Q: The target is a bacterial DUF985 domain-containing protein: MSQHGQPAEIAELICRLDLQPHPEGGYFRELFRSSQPVFSSRVQADRAAMTHIYFLLATGQHSRFHQVAHEELWHFYAGDPLHLLLFDGQQLHSHRLDGERNHCLLVPAGYFQAAETTGRYSLVGCTVAPGFDFADFRFLADQPASAARLRQLTDDGERFL

The starting binder is a nanobody, numbered sequentially along its chain: EVQLVESGGGLVQAGGSLRLSCAASGFTFSDYRMDWYRQAPGKQRVVVASIFTDGITLYSNSVKGRFTISRDNAKNTVYLQMNSLKPEDTAVYYCAAIEADSSPGGDQYWGQGTQVTVSS

A model of the two together, with the target as the first chain:
């Protein structure tokens, strides 16, 4: 009964929210993009002042370690708790995002981040300011020195590369 | 010397199709993520499609289902097949290349753009 509904529930949610696959893993849709530009000295270019997305992770999926250049705020919306991993190139930190008390988490500018759901699915919002641009997106797996450092810190990091 | 040269733009009636090409030289093409951006008059430049080094593709909601990005690493070329064109697709389309092993704010390369005009 519940076993048969879970894949259909997630597929229905993807369809209802008009989500598409994200290169990092999971599913997303951009909800907002400011028309107001700001200059970012970090990337030496103009960006939208802010962007915001839906992001969905289902059982067995994960967000691969990636960075987006700027600050990113994760907001818990629905589903099961989410584990969020932060990596600054030297140290690895683990956080929990949920609907009880850990409702949001800031990822500092320039950090690598990875995530997975602890259950059936997690639906979150992600705000980036200055806004997200694909030009700023990088996978940790493509950066050999940093990836090697991650492997020194954890036996379980490979599945997020 | 790095070069990205777009071609295939032009005038087309609504409902029509165009295929854009971007020929790249001066770098190891297979190490680069390739994007198509567009900029309508008075608007910000926005990405419409991306193709990563491993072949994963991503589309903006405004073009999903109508546009298809592809790459041919043997020819150092990225393509954008644009079907079911609408007047709202009128813009200058830019090819961009970003080295996958780089930090945000690192070098990226741009073509000079090709005009696409969709008449009603």
């Amino acid at each position: 009964m519940s076993q048969h509904g879970q894949p259909a529930e997630i597929a229905e949610l993807i369809c209802r929210l008009d989500l598409q696959p994200h290169p990092e893993g999971g599913y997303f849709r951009e909800l907002f993009r400011s028309s107001q530009p700001v200059f970012s000295s970090r990337v030496q270019a103009d960006r939208a002042a802010m962007t915001h997305i839906y992001f969905l992770l289902a059982t067995g999926q994960h967000s691969r370690f990636h960075q987006v250049a700027h600050e990113e705020l994760w907001h818990f919306y629905a589903g099961d708790p989410l584990h969020l991993l932060l990596f600054d190139g030297q140290q690895l930190h683990s956080h929990r995002l949920d609907g009880e008390r850990n409702h949001c988490l800031l990822v500092p500018a320039g950090y690598f981040q990875a995530a997975e759901t602890t259950g059936r699915y997690s639906l979150v919002g992600c705000t980036v300011a200055p806004g997200f641009d694909f030009a700023d997106f990088r996978f940790l797996a493509d950066q050999p020195a940093s990836a090697a450092r991650l492997r020194q810190l954890t036996d379980d990091g490979e599945r997020f590369l | 010397e790095v070069q990205l040269v777009e071609s295939g733009g032009g005038l087309v009636q609504a409902g029509g199709s165009l295929r854009l090409s971007c020929a790249a030289s001066g770098f190891t093409f297979s190490d680069y993520r390739m994007d198509w951006y567009r900029q309508a008059p008075g608007k910000q430049r926005v990405v419409v499609a991306s193709i990563f080094t491993d072949g994963i593709t991503l589309y903006s909601n405004s073009v999903k289902g109508r546009f298809t990005i592809s790459r041919d690493n043997a020819k150092n070329t990225v393509y954008l097949q644009m079907n079911s064109l609408k007047p709202e697709d009128t813009a200058v389309y830019y090819c961009a290349a970003i080295e996958a092993d780089s930090s945000p704010g690192g070098d990226q390369y741009w073509g000079q753009g090709t005009q696409v005009t969709v008449s009603s």

How does it sit?

A: In the binder's CDR2, Phe52, Ile56 and Leu58 cover a hydrophobic patch that includes target Pro23, Phe134, Phe137 and Phe139. CDR1's Arg33 hydrogen-bonds to the backbone of target Phe134 and Phe137, while CDR3 runs past target Arg138. These structures and all the binding effects that follow are computed, not measured, however plausible they seem.

Q: What does Pro104Ala do in CDR3?

A: It underperforms in silico, so the starting design remains the template. Proline rests against target Gln67, Ala69, Asp136 and Arg138. The variant cannot be placed reliably, but alanine probably gives up both contact surface and loop stiffness.

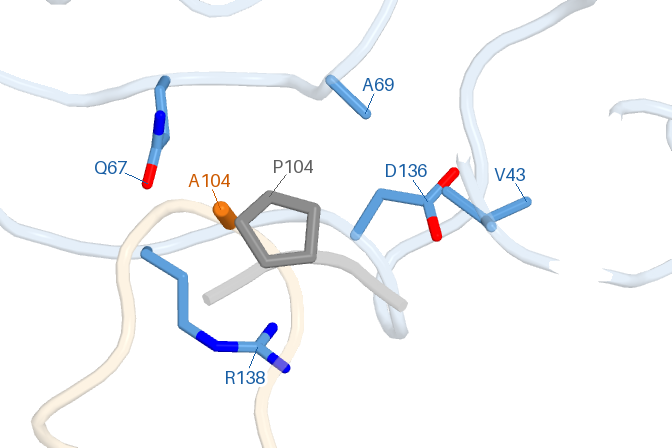
Pro104Ala overlaid on the template's pose near target Gln67, Ala69 and Arg138, with the old side chain gray, the new orange and target residues blue. Here and below, any dashes link polar atoms that lie close in one sampled model; the description keeps to bonds found in a majority of the models.

Q: And Gln108Arg, further along CDR3?

A: Predicted affinity increases, and this variant becomes the template. Glutamine only grazes target Ala135, whereas arginine hydrogen-bonds to its backbone, apparently outweighing repulsion from target Arg138. Elsewhere, binder Gln44, Ser50 and Ile98 gain contacts with target Asp46, Phe134 and Arg138, respectively.

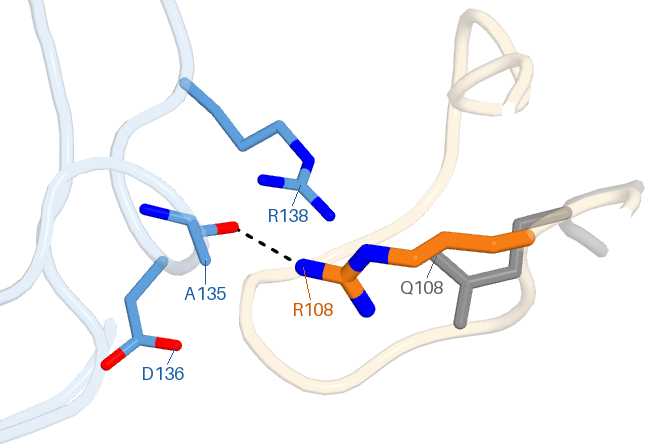
Gln108Arg near target Ala135 and Arg138, with the old binder overlaid on the new pose.

Q: How does Phe52Gly fare in CDR2?

A: It is predicted to be severely damaging. The ring lies against target Phe137 and Phe139, and without it no dependable pose emerges. Glycine probably leaves that aromatic surface uncovered.

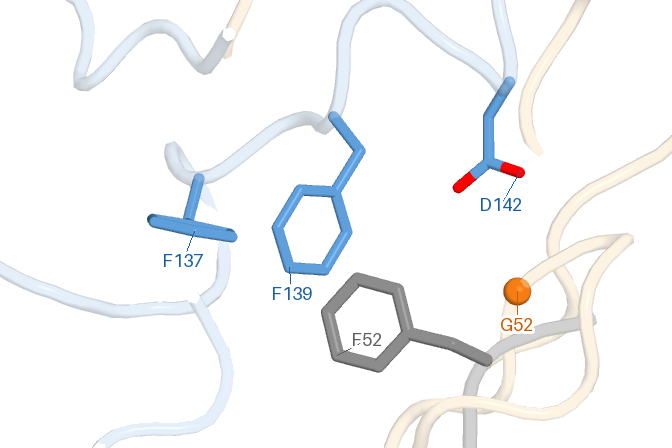
Phe52Gly beside target Phe137 and Phe139.

Q: What about Ser102Trp in CDR3?

A: Predicted affinity decreases sharply. Serine just brushes target Gln67, Arg138 and Gln143, so there is little direct contact to lose. Tryptophan may be too bulky here, though its placement is uncertain.

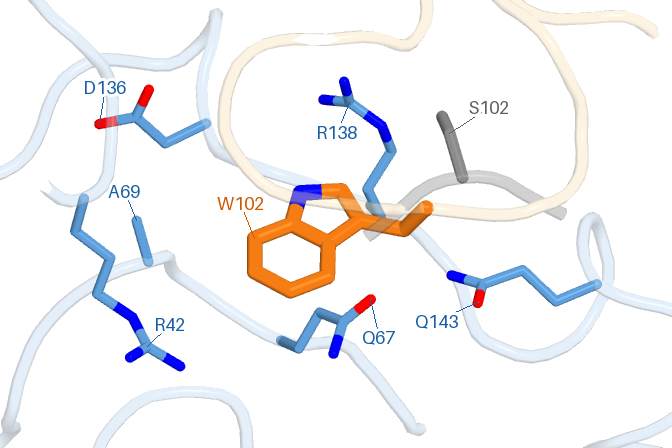
Ser102Trp near target Gln67, Arg138 and Gln143.

Q: And Arg33Trp in CDR1?

A: This variant greatly underperforms in silico and has no trustworthy pose. Although close to the positive target Arg138, arginine bonds to the backbone of target Phe134 and Phe137. Tryptophan, with a single side-chain donor, probably cannot bridge them.

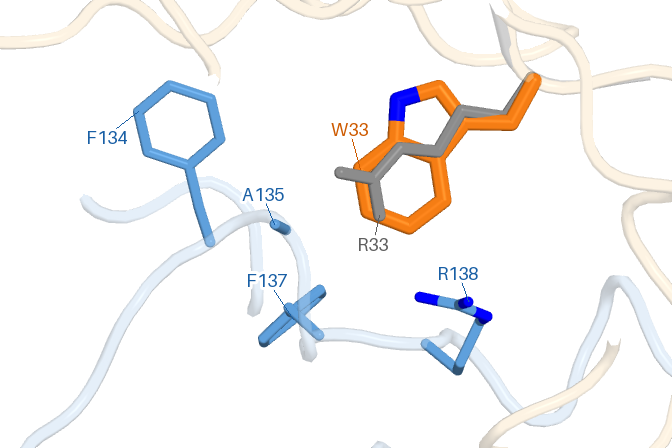
Arg33Trp overlaid on the template's pose near target Phe134, Phe137 and Arg138.

Q: What happens with Leu58Glu in CDR2?

A: The edit is predicted to be highly damaging. Leucine nestles against target Pro23 and Phe134. The new arrangement is unresolved, but burying a charge against those nonpolar rings would likely be costly.

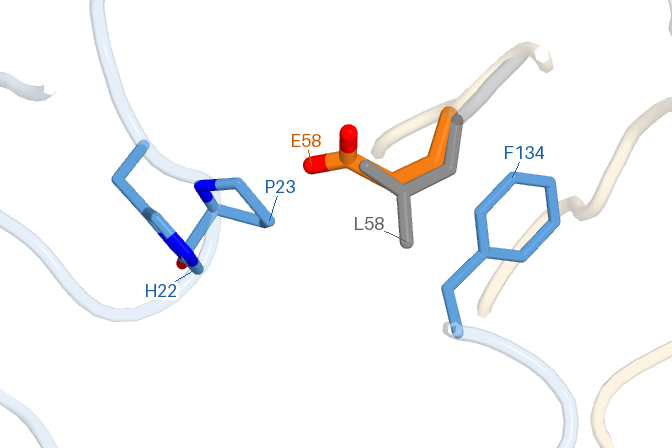
Leu58Glu overlaid on the template's pose near target Pro23 and Phe134.

Q: How does Arg108Trp compare?

A: It underperforms the template in silico, and its pose is uncertain. Arginine's hydrogen bond to the backbone of target Ala135 may need a reach and geometry that neither tryptophan nor glutamine supplies.

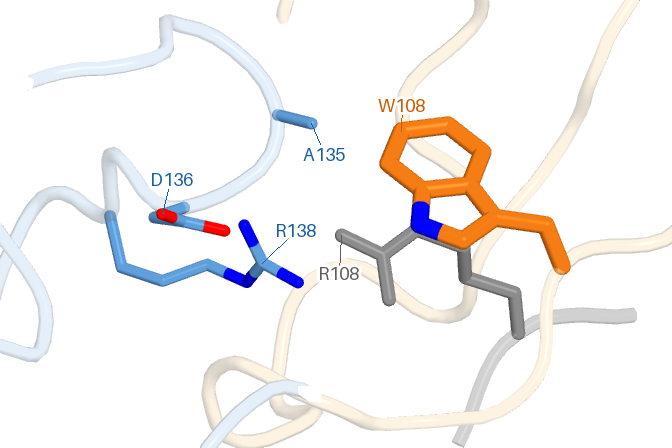
Arg108Trp near target Ala135, Asp136 and Arg138.

Q: What about Leu58Met in CDR2 with Ile98Leu in CDR3?

A: The pair is predicted to be advantageous, and both edits enter the template. Methionine keeps leucine's contacts with target Pro23 and Phe134 and also reaches Phe137, as suits a flexible, nonpolar chain. Binder Leu98 leans on target Arg138 as isoleucine does, and binder Asp101 gains contact with target Ala145. Neither edit can be credited alone.

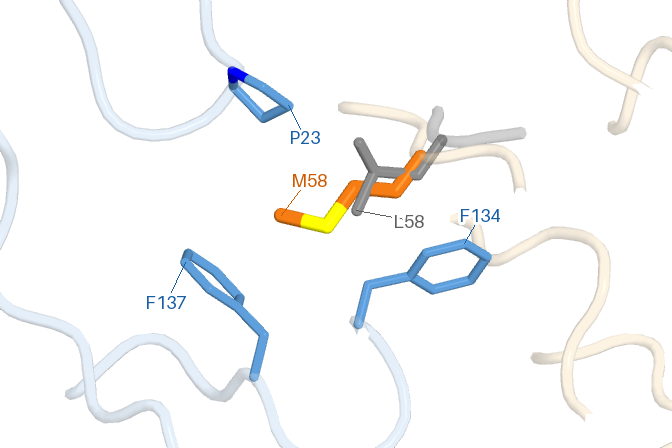
Leu58Met beside target Pro23, Phe134 and Phe137.

Q: And Ile56Trp in CDR2?

A: Predicted affinity decreases steeply. Isoleucine fits against target Pro23 and Phe139, while the variant finds no convincing position. Tryptophan is also hydrophobic, so size or shape is the likelier problem.

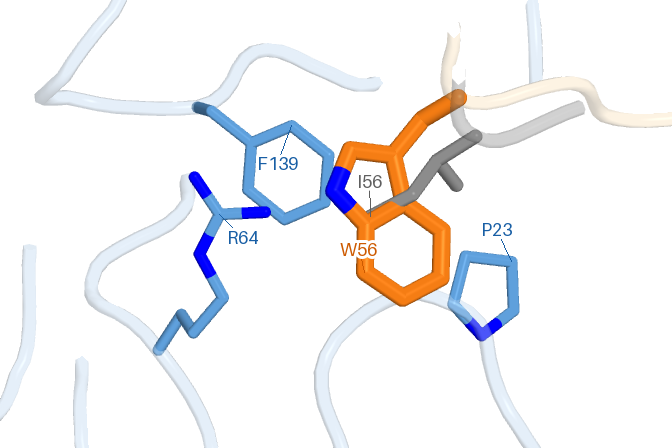
Ile56Trp near target Pro23, Arg64 and Phe139.

Q: What do Asp101Tyr and Ser102Glu do together in CDR3?

A: They underperform badly in silico. Aspartate touches target Gln143 and Ala145 and hydrogen-bonds to the latter's backbone, while tyrosine merely skims Gln143. At binder position 102, serine's faint contact with target Arg138 gives way to glutamate touching target Ala145 and bonding to the Ser146 backbone. These gains seem not to compensate, though either edit could be responsible.

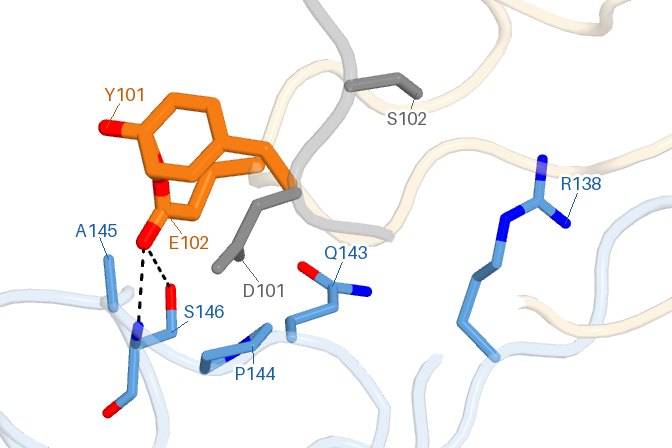
Asp101Tyr and Ser102Glu near target Arg138, Gln143, Ala145 and Ser146.

Q: And Ile56Gly with Asp101Ser?

A: This combination is predicted to be very damaging. Glycine loses isoleucine's hold on target Pro23 and Phe139. Serine loses aspartate's bond to target Ala145 and only brushes Asp142 and Gln143. Binder Ala100 and Ser102 gain contacts with target Asp142 and Arg138, respectively, but binder Gln44 loses its bond to target Asp46. This variant alone cannot separate the two edits.

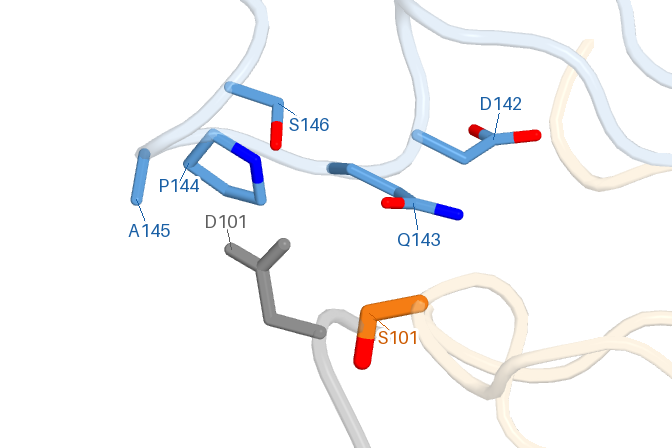
Asp101Ser near target Asp142, Gln143 and Ala145.

Q: How does Arg33Trp fare on the current template?

A: Again, predicted affinity decreases greatly, with no reliable pose. Arginine's bonds to the backbone of target Phe134 and Phe137 appear to matter in this template too.

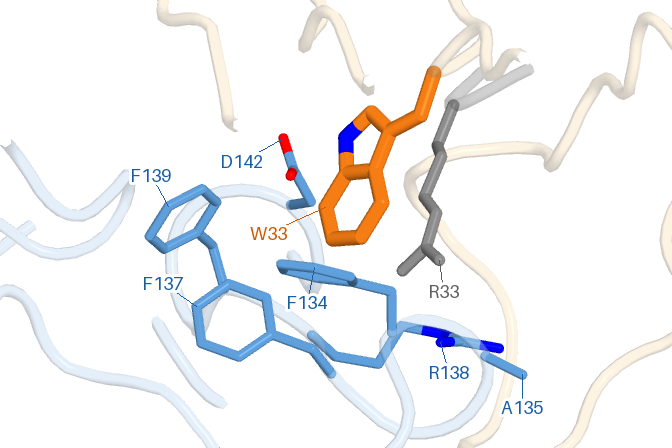
Arg33Trp near target Phe134, Phe137 and Phe139.

Q: What about Thr57Phe in CDR2?

A: It underperforms in silico. Both residues make only glancing contact with target Pro23, so the contacts do not explain the result.

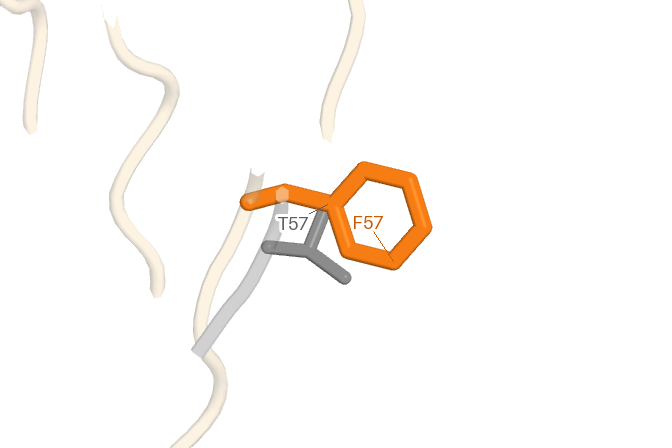
Thr57Phe, with no target residue close enough to draw.

Q: And Asp54Glu in the same loop?

A: This variant outperforms the template in silico and replaces it. Both acids form a salt bridge with target Arg64. Glutamate's extra methylene may let the charges meet more comfortably, though the contacts show no difference.

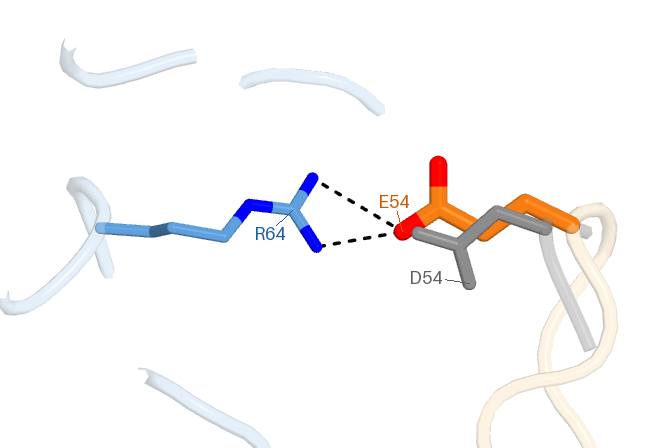
Asp54Glu beside target Arg64.

Q: What does Asp101Ser do alone?

A: It is predicted to be tolerated, with no clear gain, so the template keeps aspartate. Contact with target Gln143 loosens to light touches on Asp142, Gln143 and Pro144, while binder Ala100 settles against target Asp142. This points to Ile56Gly as the likely cause of the earlier pair's loss, although the templates differ.

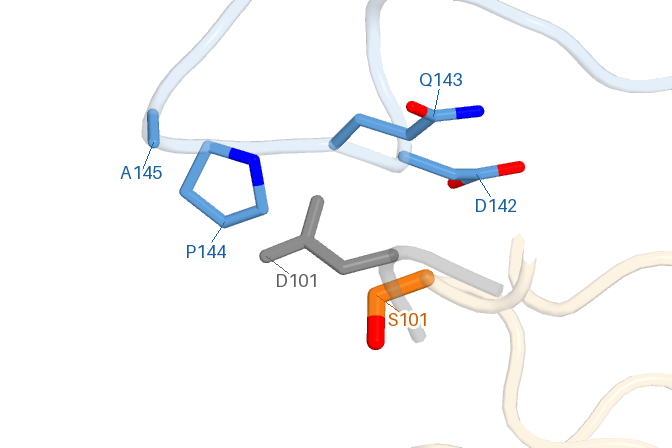
Asp101Ser near target Asp142, Gln143 and Pro144.

Q: How about Thr57Val?

A: Predicted affinity is essentially unchanged, and threonine stays. Both residues scarcely reach target Pro23. Given phenylalanine's result, compact shape may matter more here than the hydroxyl.

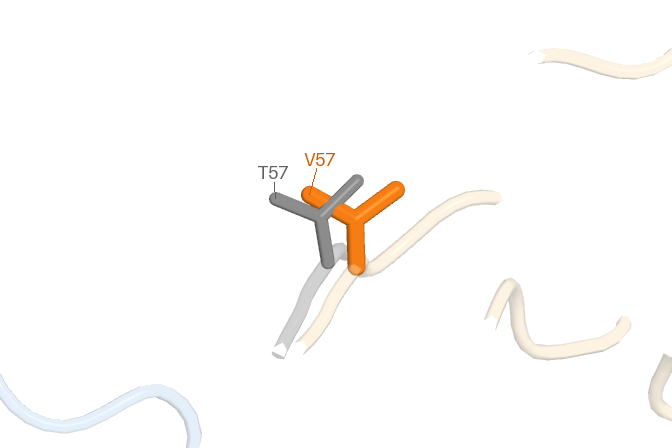
Thr57Val, with no target residue near enough to show.

Q: And Gly105Phe in CDR3?

A: Predicted affinity increases, and the edit joins the template. Glycine only skirts target Arg42, Val43 and Arg138, whereas phenylalanine lies against target Gln67, Val68, Ala69, Gly110, Asp136 and Arg138. Binder Pro104 gives up target Gln67 and Ala69 but gains a backbone hydrogen bond to Arg138. The ring plausibly fills this site more completely.

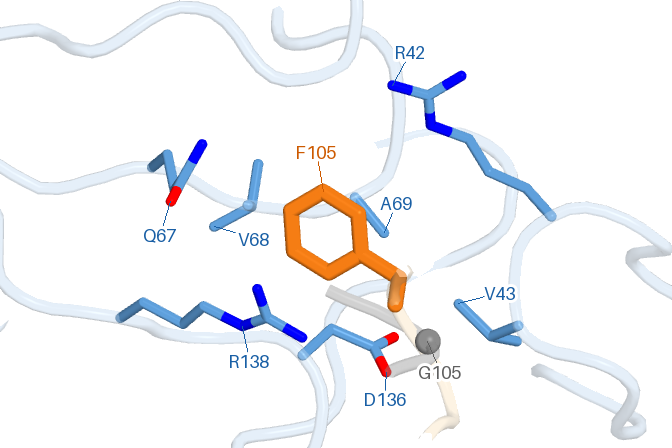
Gly105Phe among target Gln67, Val68, Ala69, Asp136 and Arg138.

Q: Which design ranks highest overall?

A: The one carrying Asp54Glu, Leu58Met, Ile98Leu, Gly105Phe and Gln108Arg. It far outperforms the start in silico, with a confidently modelled interface. Its sequence is: EVQLVESGGGLVQAGGSLRLSCAASGFTFSDYRMDWYRQAPGKQRVVVASIFTEGITMYSNSVKGRFTISRDNAKNTVYLQMNSLKPEDTAVYYCAALEADSSPFGDRYWGQGTQVTVSS

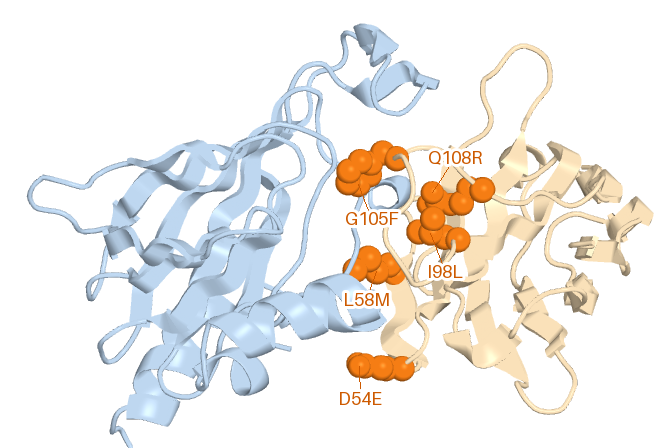
The final complex, with the target pale blue, the binder pale orange and side chains that differ from the start as orange spheres.

Q: What does this target want from a binder?

A: The predictions favor fitted, nonpolar cover for target Pro23, Phe134, Phe137 and Phe139: an aromatic ring at binder position 52, a medium branched chain at 56 and a flexible one at 58, where methionine is supported only alongside Leu98. They also favor arginines at binder positions 33 and 108 to bond to the target's backbone, glutamate at 54 facing target Arg64, and an aromatic ring at 105, next to a retained Pro104.

They disfavor stripping the side chain from binder position 52 and probably 56, placing an acid at 58, and introducing large rings at 33, 56, 57, 102 or 108. Binder positions 57 and 101 tolerate small replacements, with no predicted benefit.